Side-chain replacements in a minibinder against an Actinomadura MmcQ/YjbR family DNA-binding protein

Target sequence: MSREMVVLSRQQPDLAVLPELVASASGTDLKVGGPYVFDAQDRLLLHVREPVLVTVPGEVQRLLGLPIEEPVWWVELHAATDPAEAERIARHCADAFAAQHDGTVWSESGK

Starting binder, 68 residues: QDIRSLLRKAVIAFYSGDSEGGREAFSELLKEFSEDEIKDFIASMFDLSDSEAEALFQKLMDKFAEAQ

The site comprised target strand residues S2, K31, V32, G33, Y36, F38, H47 and H78, and loop residues M1, G34, P35, Q41, D42, R43, L44 and R49. Binder helix 1 lay along the stretch from K31 to D42, while helices 3 and 4 and the loop between them met M1, S2, Y36, L44 and R49.

The structures and the effect of each replacement were inferred by computation, not measured. Each candidate was made from the best design so far, called the template, and compared with it.

1. The first candidate carried R4W in helix 1, where the arginine had rested against target D42. Here the replacement lowered predicted binding. The tryptophan could not be placed reliably, so its contacts were unknown. A positive side chain may have suited the acidic D42 better than a bulky ring did.

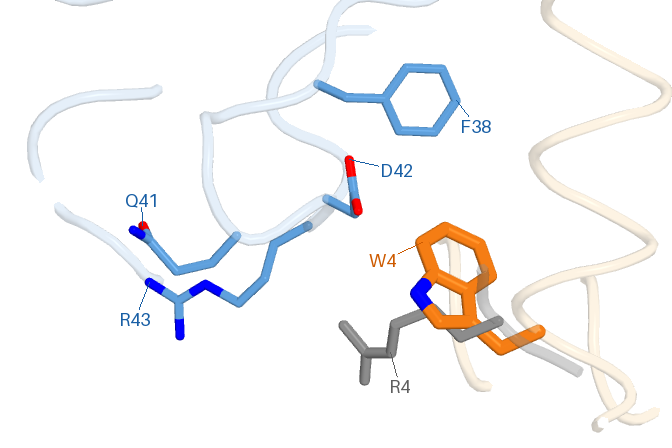
R4W is shown with the old side chain in gray, the new one in orange, and target F38, Q41, D42 and R43 in blue. Only one of the repeated predictions is pictured each time, with dashes for its possible hydrogen bonds; the discussion ignores those that don't recur across predictions.

2. L48Y changed a binder loop leucine that had only grazed target H47 and R49. Relative to the template, predicted affinity was neither raised nor lowered. The tyrosine lay against H47 and hydrogen-bonded to it, but the bond perhaps only repaid the cost of displacing water. The starting design remained the template.

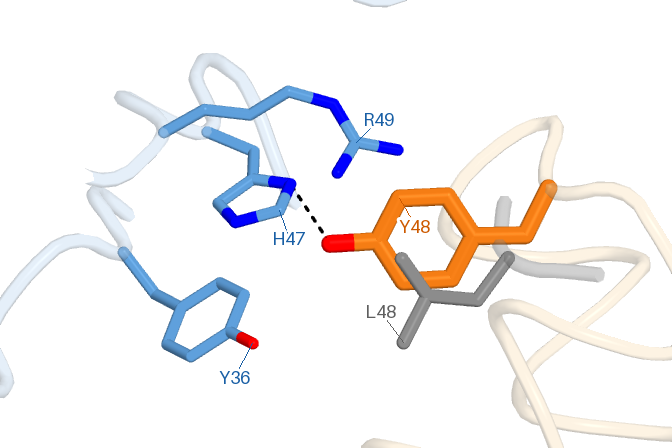
L48Y is shown with target Y36, H47 and R49.

3. Y15T shortened a helix 1 residue whose ring had covered target G33, G34, P35 and Y36. Introducing it gave no appreciable shift in predicted binding, and it was not kept. The modelled arrangement was too uncertain to show why losing the ring cost so little.

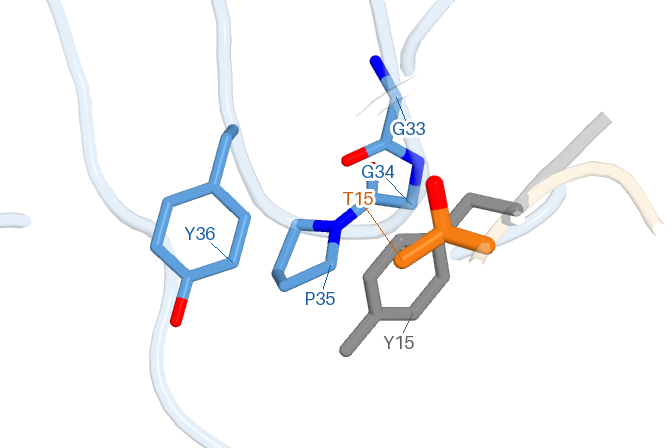
Y15T is shown beside target G33, G34, P35 and Y36.

4. L48E put an acid in place of the loop leucine at the fringe of target H47 and R49. Here the replacement raised predicted binding, and the candidate became the template. The glutamate held no persistent contact with the target, so direct contacts did not explain the gain. Longer-range attraction to the positive R49 was one possibility.

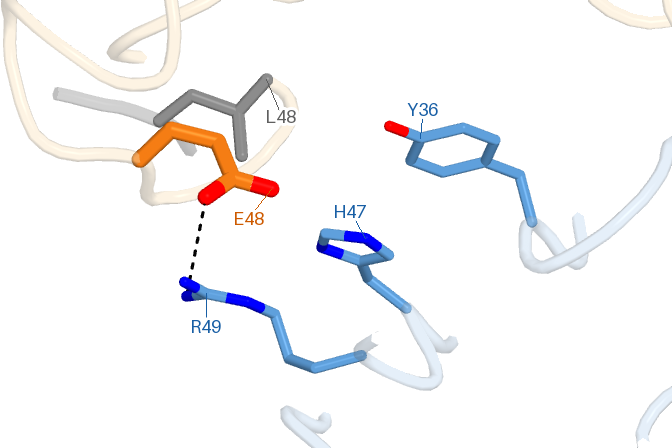
L48E is shown near target Y36, H47 and R49.

5. R4Y replaced the helix 1 arginine, which in this template lay against target D42 and R43. Computed affinity fell relative to the template, and the arginine stayed. No dependable placement emerged for the tyrosine. Both aromatic replacements had now fared worse, suggesting that arginine's charge or flexibility mattered beside this target loop.

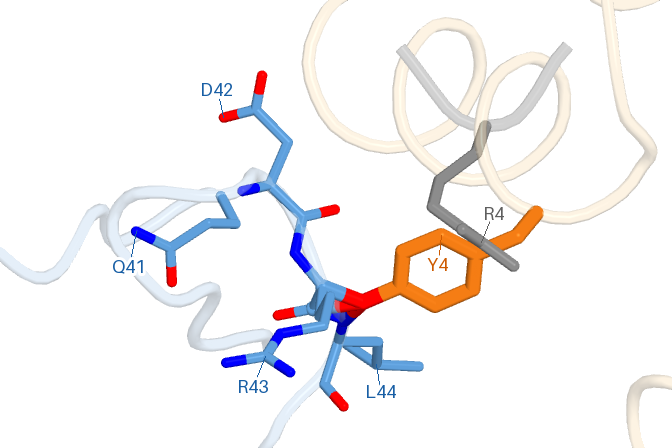
R4Y is shown with target Q41, D42, R43 and L44.

6. E48I exchanged the new loop glutamate, which had no lasting target partner, for a branched hydrocarbon. The result was a decline in predicted binding, so E48 was retained. The isoleucine's position was uncertain. The loss fitted a benefit from negative charge here, since uncharged leucine and tyrosine had performed alike and glutamate had improved on leucine.

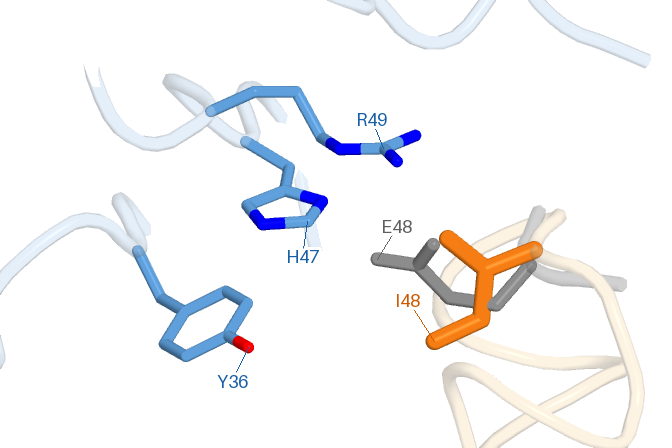
E48I is shown near target Y36, H47 and R49.

7. R8V removed a helix 1 arginine that had touched target K31, F38 and D42, forming a salt bridge with D42 but holding its charge near the positive K31. Here the replacement raised predicted binding by a large margin, and the candidate became the template. The valine sat against F38 and D42. Binder R4 gained a hydrogen bond to the D42 backbone, while binder V11 lost contact with target Y36. Relief of the repulsion from K31, along with a compact nonpolar fit on F38, probably outweighed the lost salt bridge.

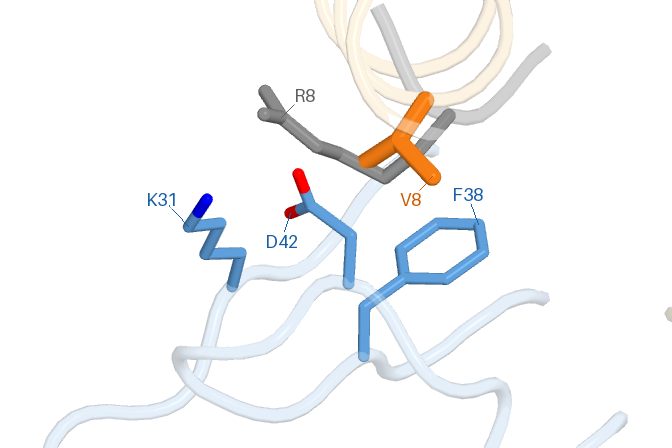
R8V is shown with target K31, F38 and D42.

8. E32Q neutralized a helix 2 glutamate that had no sustained contact with the target. Predicted affinity stayed about level with the template, which was kept. The glutamine likewise found no partner, and the position was probably too remote for its charge to matter.

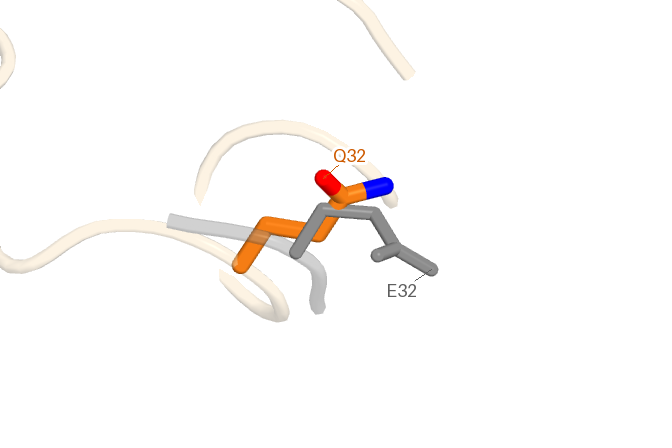
E32Q is shown with no target residue close enough to draw.

9. Y15L put leucine in place of the helix 1 ring that spanned target G33 through Y36. Introducing it produced no real shift in modelled binding, and Y15 stayed. The leucine reached G33, G34 and Y36 but not P35, and binder I12 picked up contact with target V32. An aliphatic side chain apparently covered this glycine-rich stretch about as well as a ring.

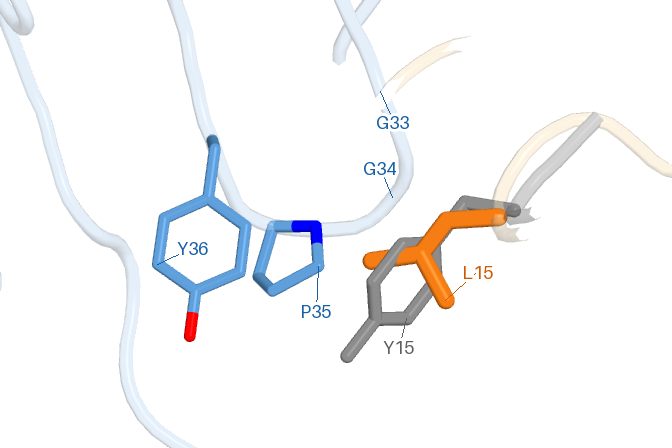
Y15L is shown beside target G33, G34, P35 and Y36.

10. M45I and F46L were made together in helix 3, where the methionine had leaned on target F38 and the phenylalanine on Y36, F38 and L44. Here the pair kept predicted binding steady and was not adopted. I45 only brushed L44, while L46 retained Y36 and F38. Target Y36 gained contact with binder V11 and a hydrogen bond from E48, but binder D47 lost its bond to the target M1 backbone. These gains and losses may have cancelled.

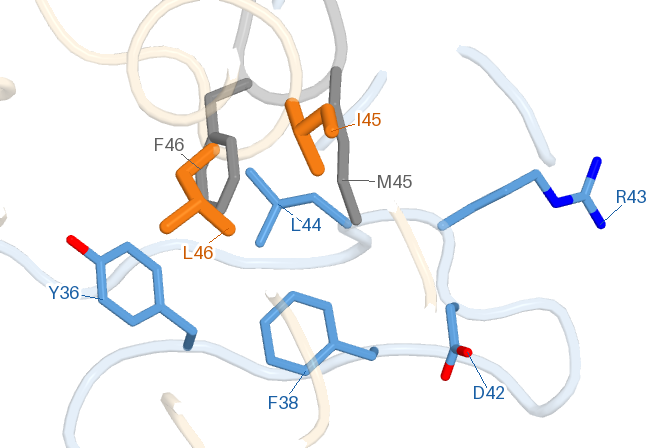
M45I and F46L are shown with target Y36, F38, D42, R43 and L44.

11. V8A and Y15D both altered helix 1, where the valine had met target F38 and D42 and the tyrosine had covered G33 through Y36. Relative to the template, predicted affinity was greatly lowered, and the pair was dropped. A8 kept the valine's partners, whereas D15 touched only G33 and G34, hydrogen-bonding to the G34 backbone. Binder R4 moved its backbone bond from target D42 to Q41 and touched R43, and binder S5 bonded to D42. Thinner nonpolar cover and the cost of stripping water from aspartate could each have outweighed the new bonds, but neither replacement was tested alone.

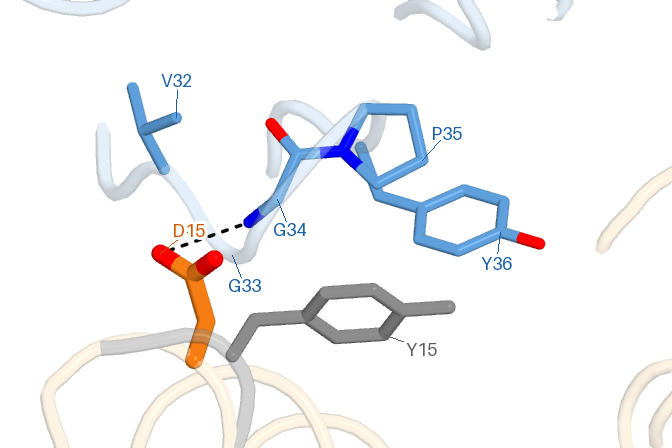
Y15D is shown with target V32, G33, G34, P35 and Y36.

12. F46R in helix 3 and L56K in helix 4 replaced residues that had both rested on target Y36, the phenylalanine also reaching F38 and L44. Introducing them brought a steep decline in predicted binding, and the template stood. R46 hydrogen-bonded to target Y36 and H47 and still lay against Y36 and L44, while K56 only skimmed Y36 and H47. Binder M45 shifted from target F38 to L44. Charged groups probably suited this largely hydrophobic patch poorly, though the loss could not be assigned to either one.

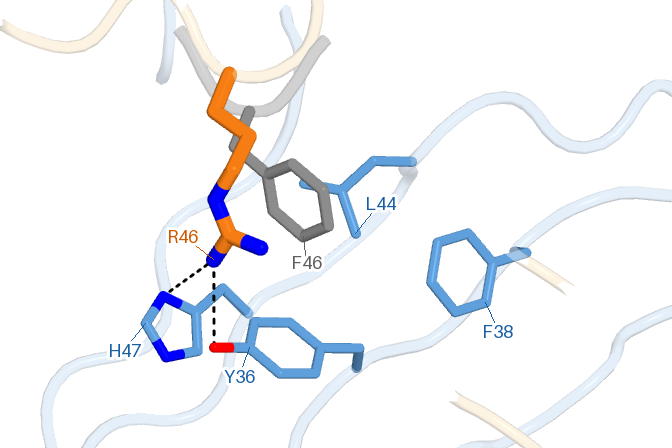
F46R is shown with target Y36, F38, L44 and H47.

13. I12V in helix 1 was combined with F46L in helix 3. The isoleucine had touched target K31, G33 and F38, and the phenylalanine Y36, F38 and L44. Here the pair raised predicted binding, and the candidate became the template. V12 settled on target V32 and F38, and L46 on Y36. Binder V11 gained contact with target G33, and E48 formed a hydrogen bond to target H78. The smaller side chains may have let the binder seat more favorably. F46L had previously appeared only alongside M45I, so neither replacement could take sole credit.

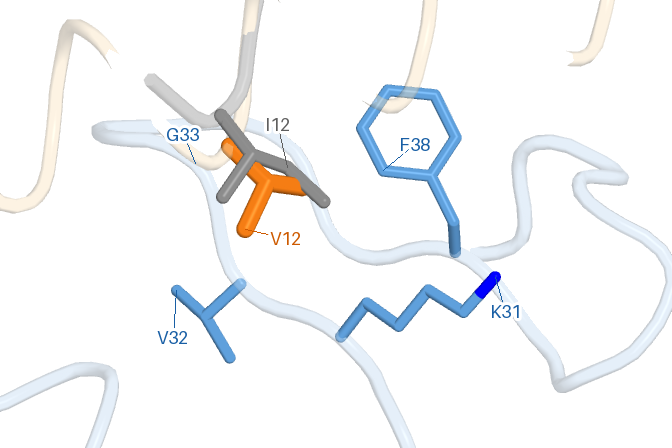
I12V is shown with target K31, V32, G33 and F38.

14. Y15F removed the hydroxyl from the helix 1 tyrosine, which now lay over target G33, G34 and P35. Computed affinity was neither raised nor lowered, and the template was kept. The phenylalanine covered the same residues, suggesting that the hydroxyl was dispensable. Binder M45 gained contact with target L44, and E48 rested against H47 and H78 but lost its hydrogen bond to H78.

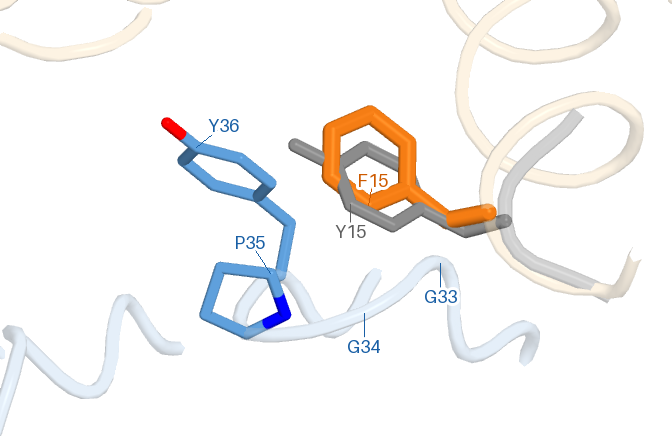
Y15F is shown beside target G33, G34, P35 and Y36.

15. K31R changed the binder's own K31, a helix 2 residue with no regular target contact. Introducing it left predicted binding essentially where it was, and it was not carried forward. The arginine kept the charge and also stayed off the target, which probably accounted for the result.

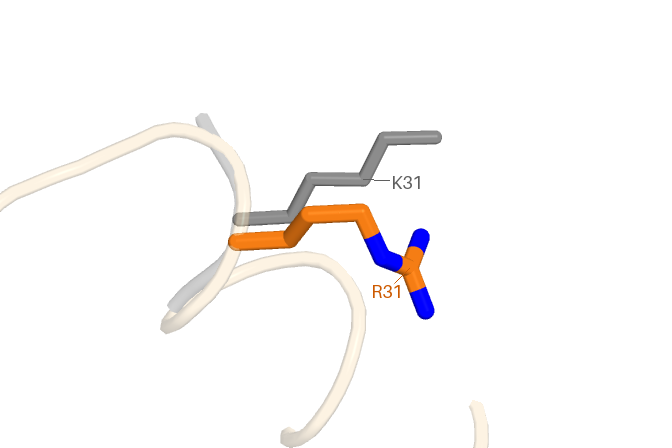
Binder K31R is shown without target residues, none being near enough to draw.

16. R23Q removed a positive charge from another helix 2 position outside the interface. Here the replacement kept expected binding steady, and the template was unchanged. The glutamine made no lasting target contact either, consistent with this helix contributing little directly.

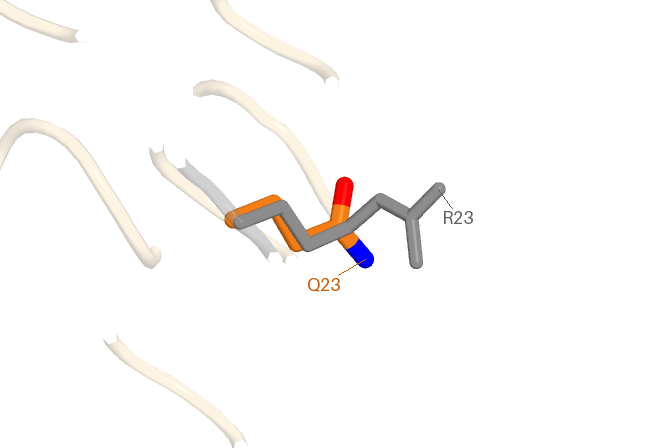
R23Q is shown with no target residue within drawing range.

17. R4W in helix 1 was paired with L56M in helix 4. The arginine had rested on target D42 and hydrogen-bonded to its backbone, and the leucine had touched Y36. Relative to the template, predicted affinity was sharply lowered, and the pair was discarded. W4 kept the arginine's contacts and added F38, while M56 stayed on Y36. Binder S5 and E48 gained hydrogen bonds to target D42 and Y36, respectively. However, binder V11 and M45 both left F38, and D47 lost its bond to the target M1 backbone. The tryptophan may have crowded other residues off F38, in keeping with its earlier loss alone, although a contribution from L56M could not be excluded.

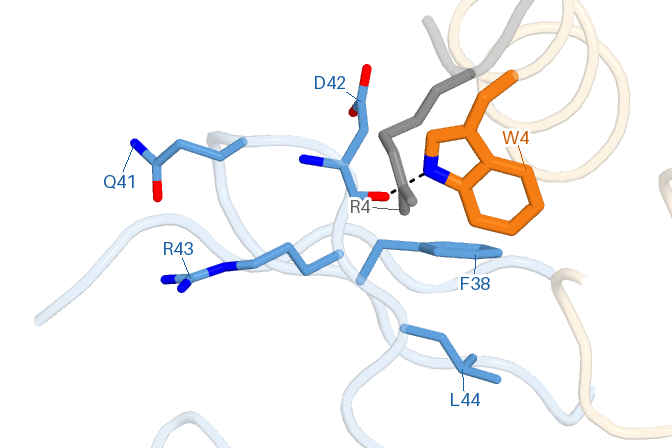
R4W is shown with target F38, Q41, D42, R43 and L44.

The best design was candidate 13, which carried R8V, I12V, F46L and L48E. Its predicted binding was far better than that of the start, and its interface was modelled with confidence.

Final binder sequence: QDIRSLLVKAVVAFYSGDSEGGREAFSELLKEFSEDEIKDFIASMLDESDSEAEALFQKLMDKFAEAQ

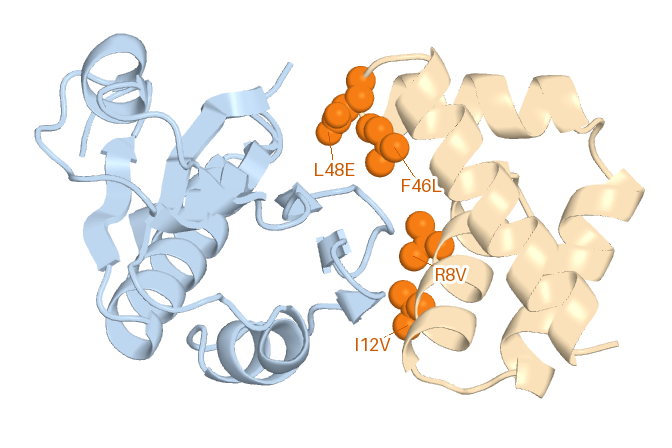
The final complex is shown with the target in pale blue, the binder in pale orange, and the side chains that differ from the start as orange spheres.

The predictions favored modestly sized nonpolar side chains over the target's aromatic residues: binder V8, V11, V12 and M45 around F38, and L46 and L56 on Y36. Binder position 15, over target G33 to P35, accepted tyrosine, phenylalanine or leucine, and also threonine, though with an uncertain structure. At the rim, the predictions favored arginine at position 4, bonded to the target D42 backbone, and glutamate at 48, which in the final model hydrogen-bonded to target H47 and H78 and formed a salt bridge with R49. Binder D47 and E52 held target M1 and R49, respectively, but were never varied.

The features to avoid were aromatic residues at position 4, arginine at 8 near target K31, and uncharged hydrophobic residues at 48. The predictions also strongly disfavored alanine at 8 combined with aspartate at 15, and paired positive charges at 46 and 56. In both cases, added hydrogen bonds appeared to be a poor trade for nonpolar packing.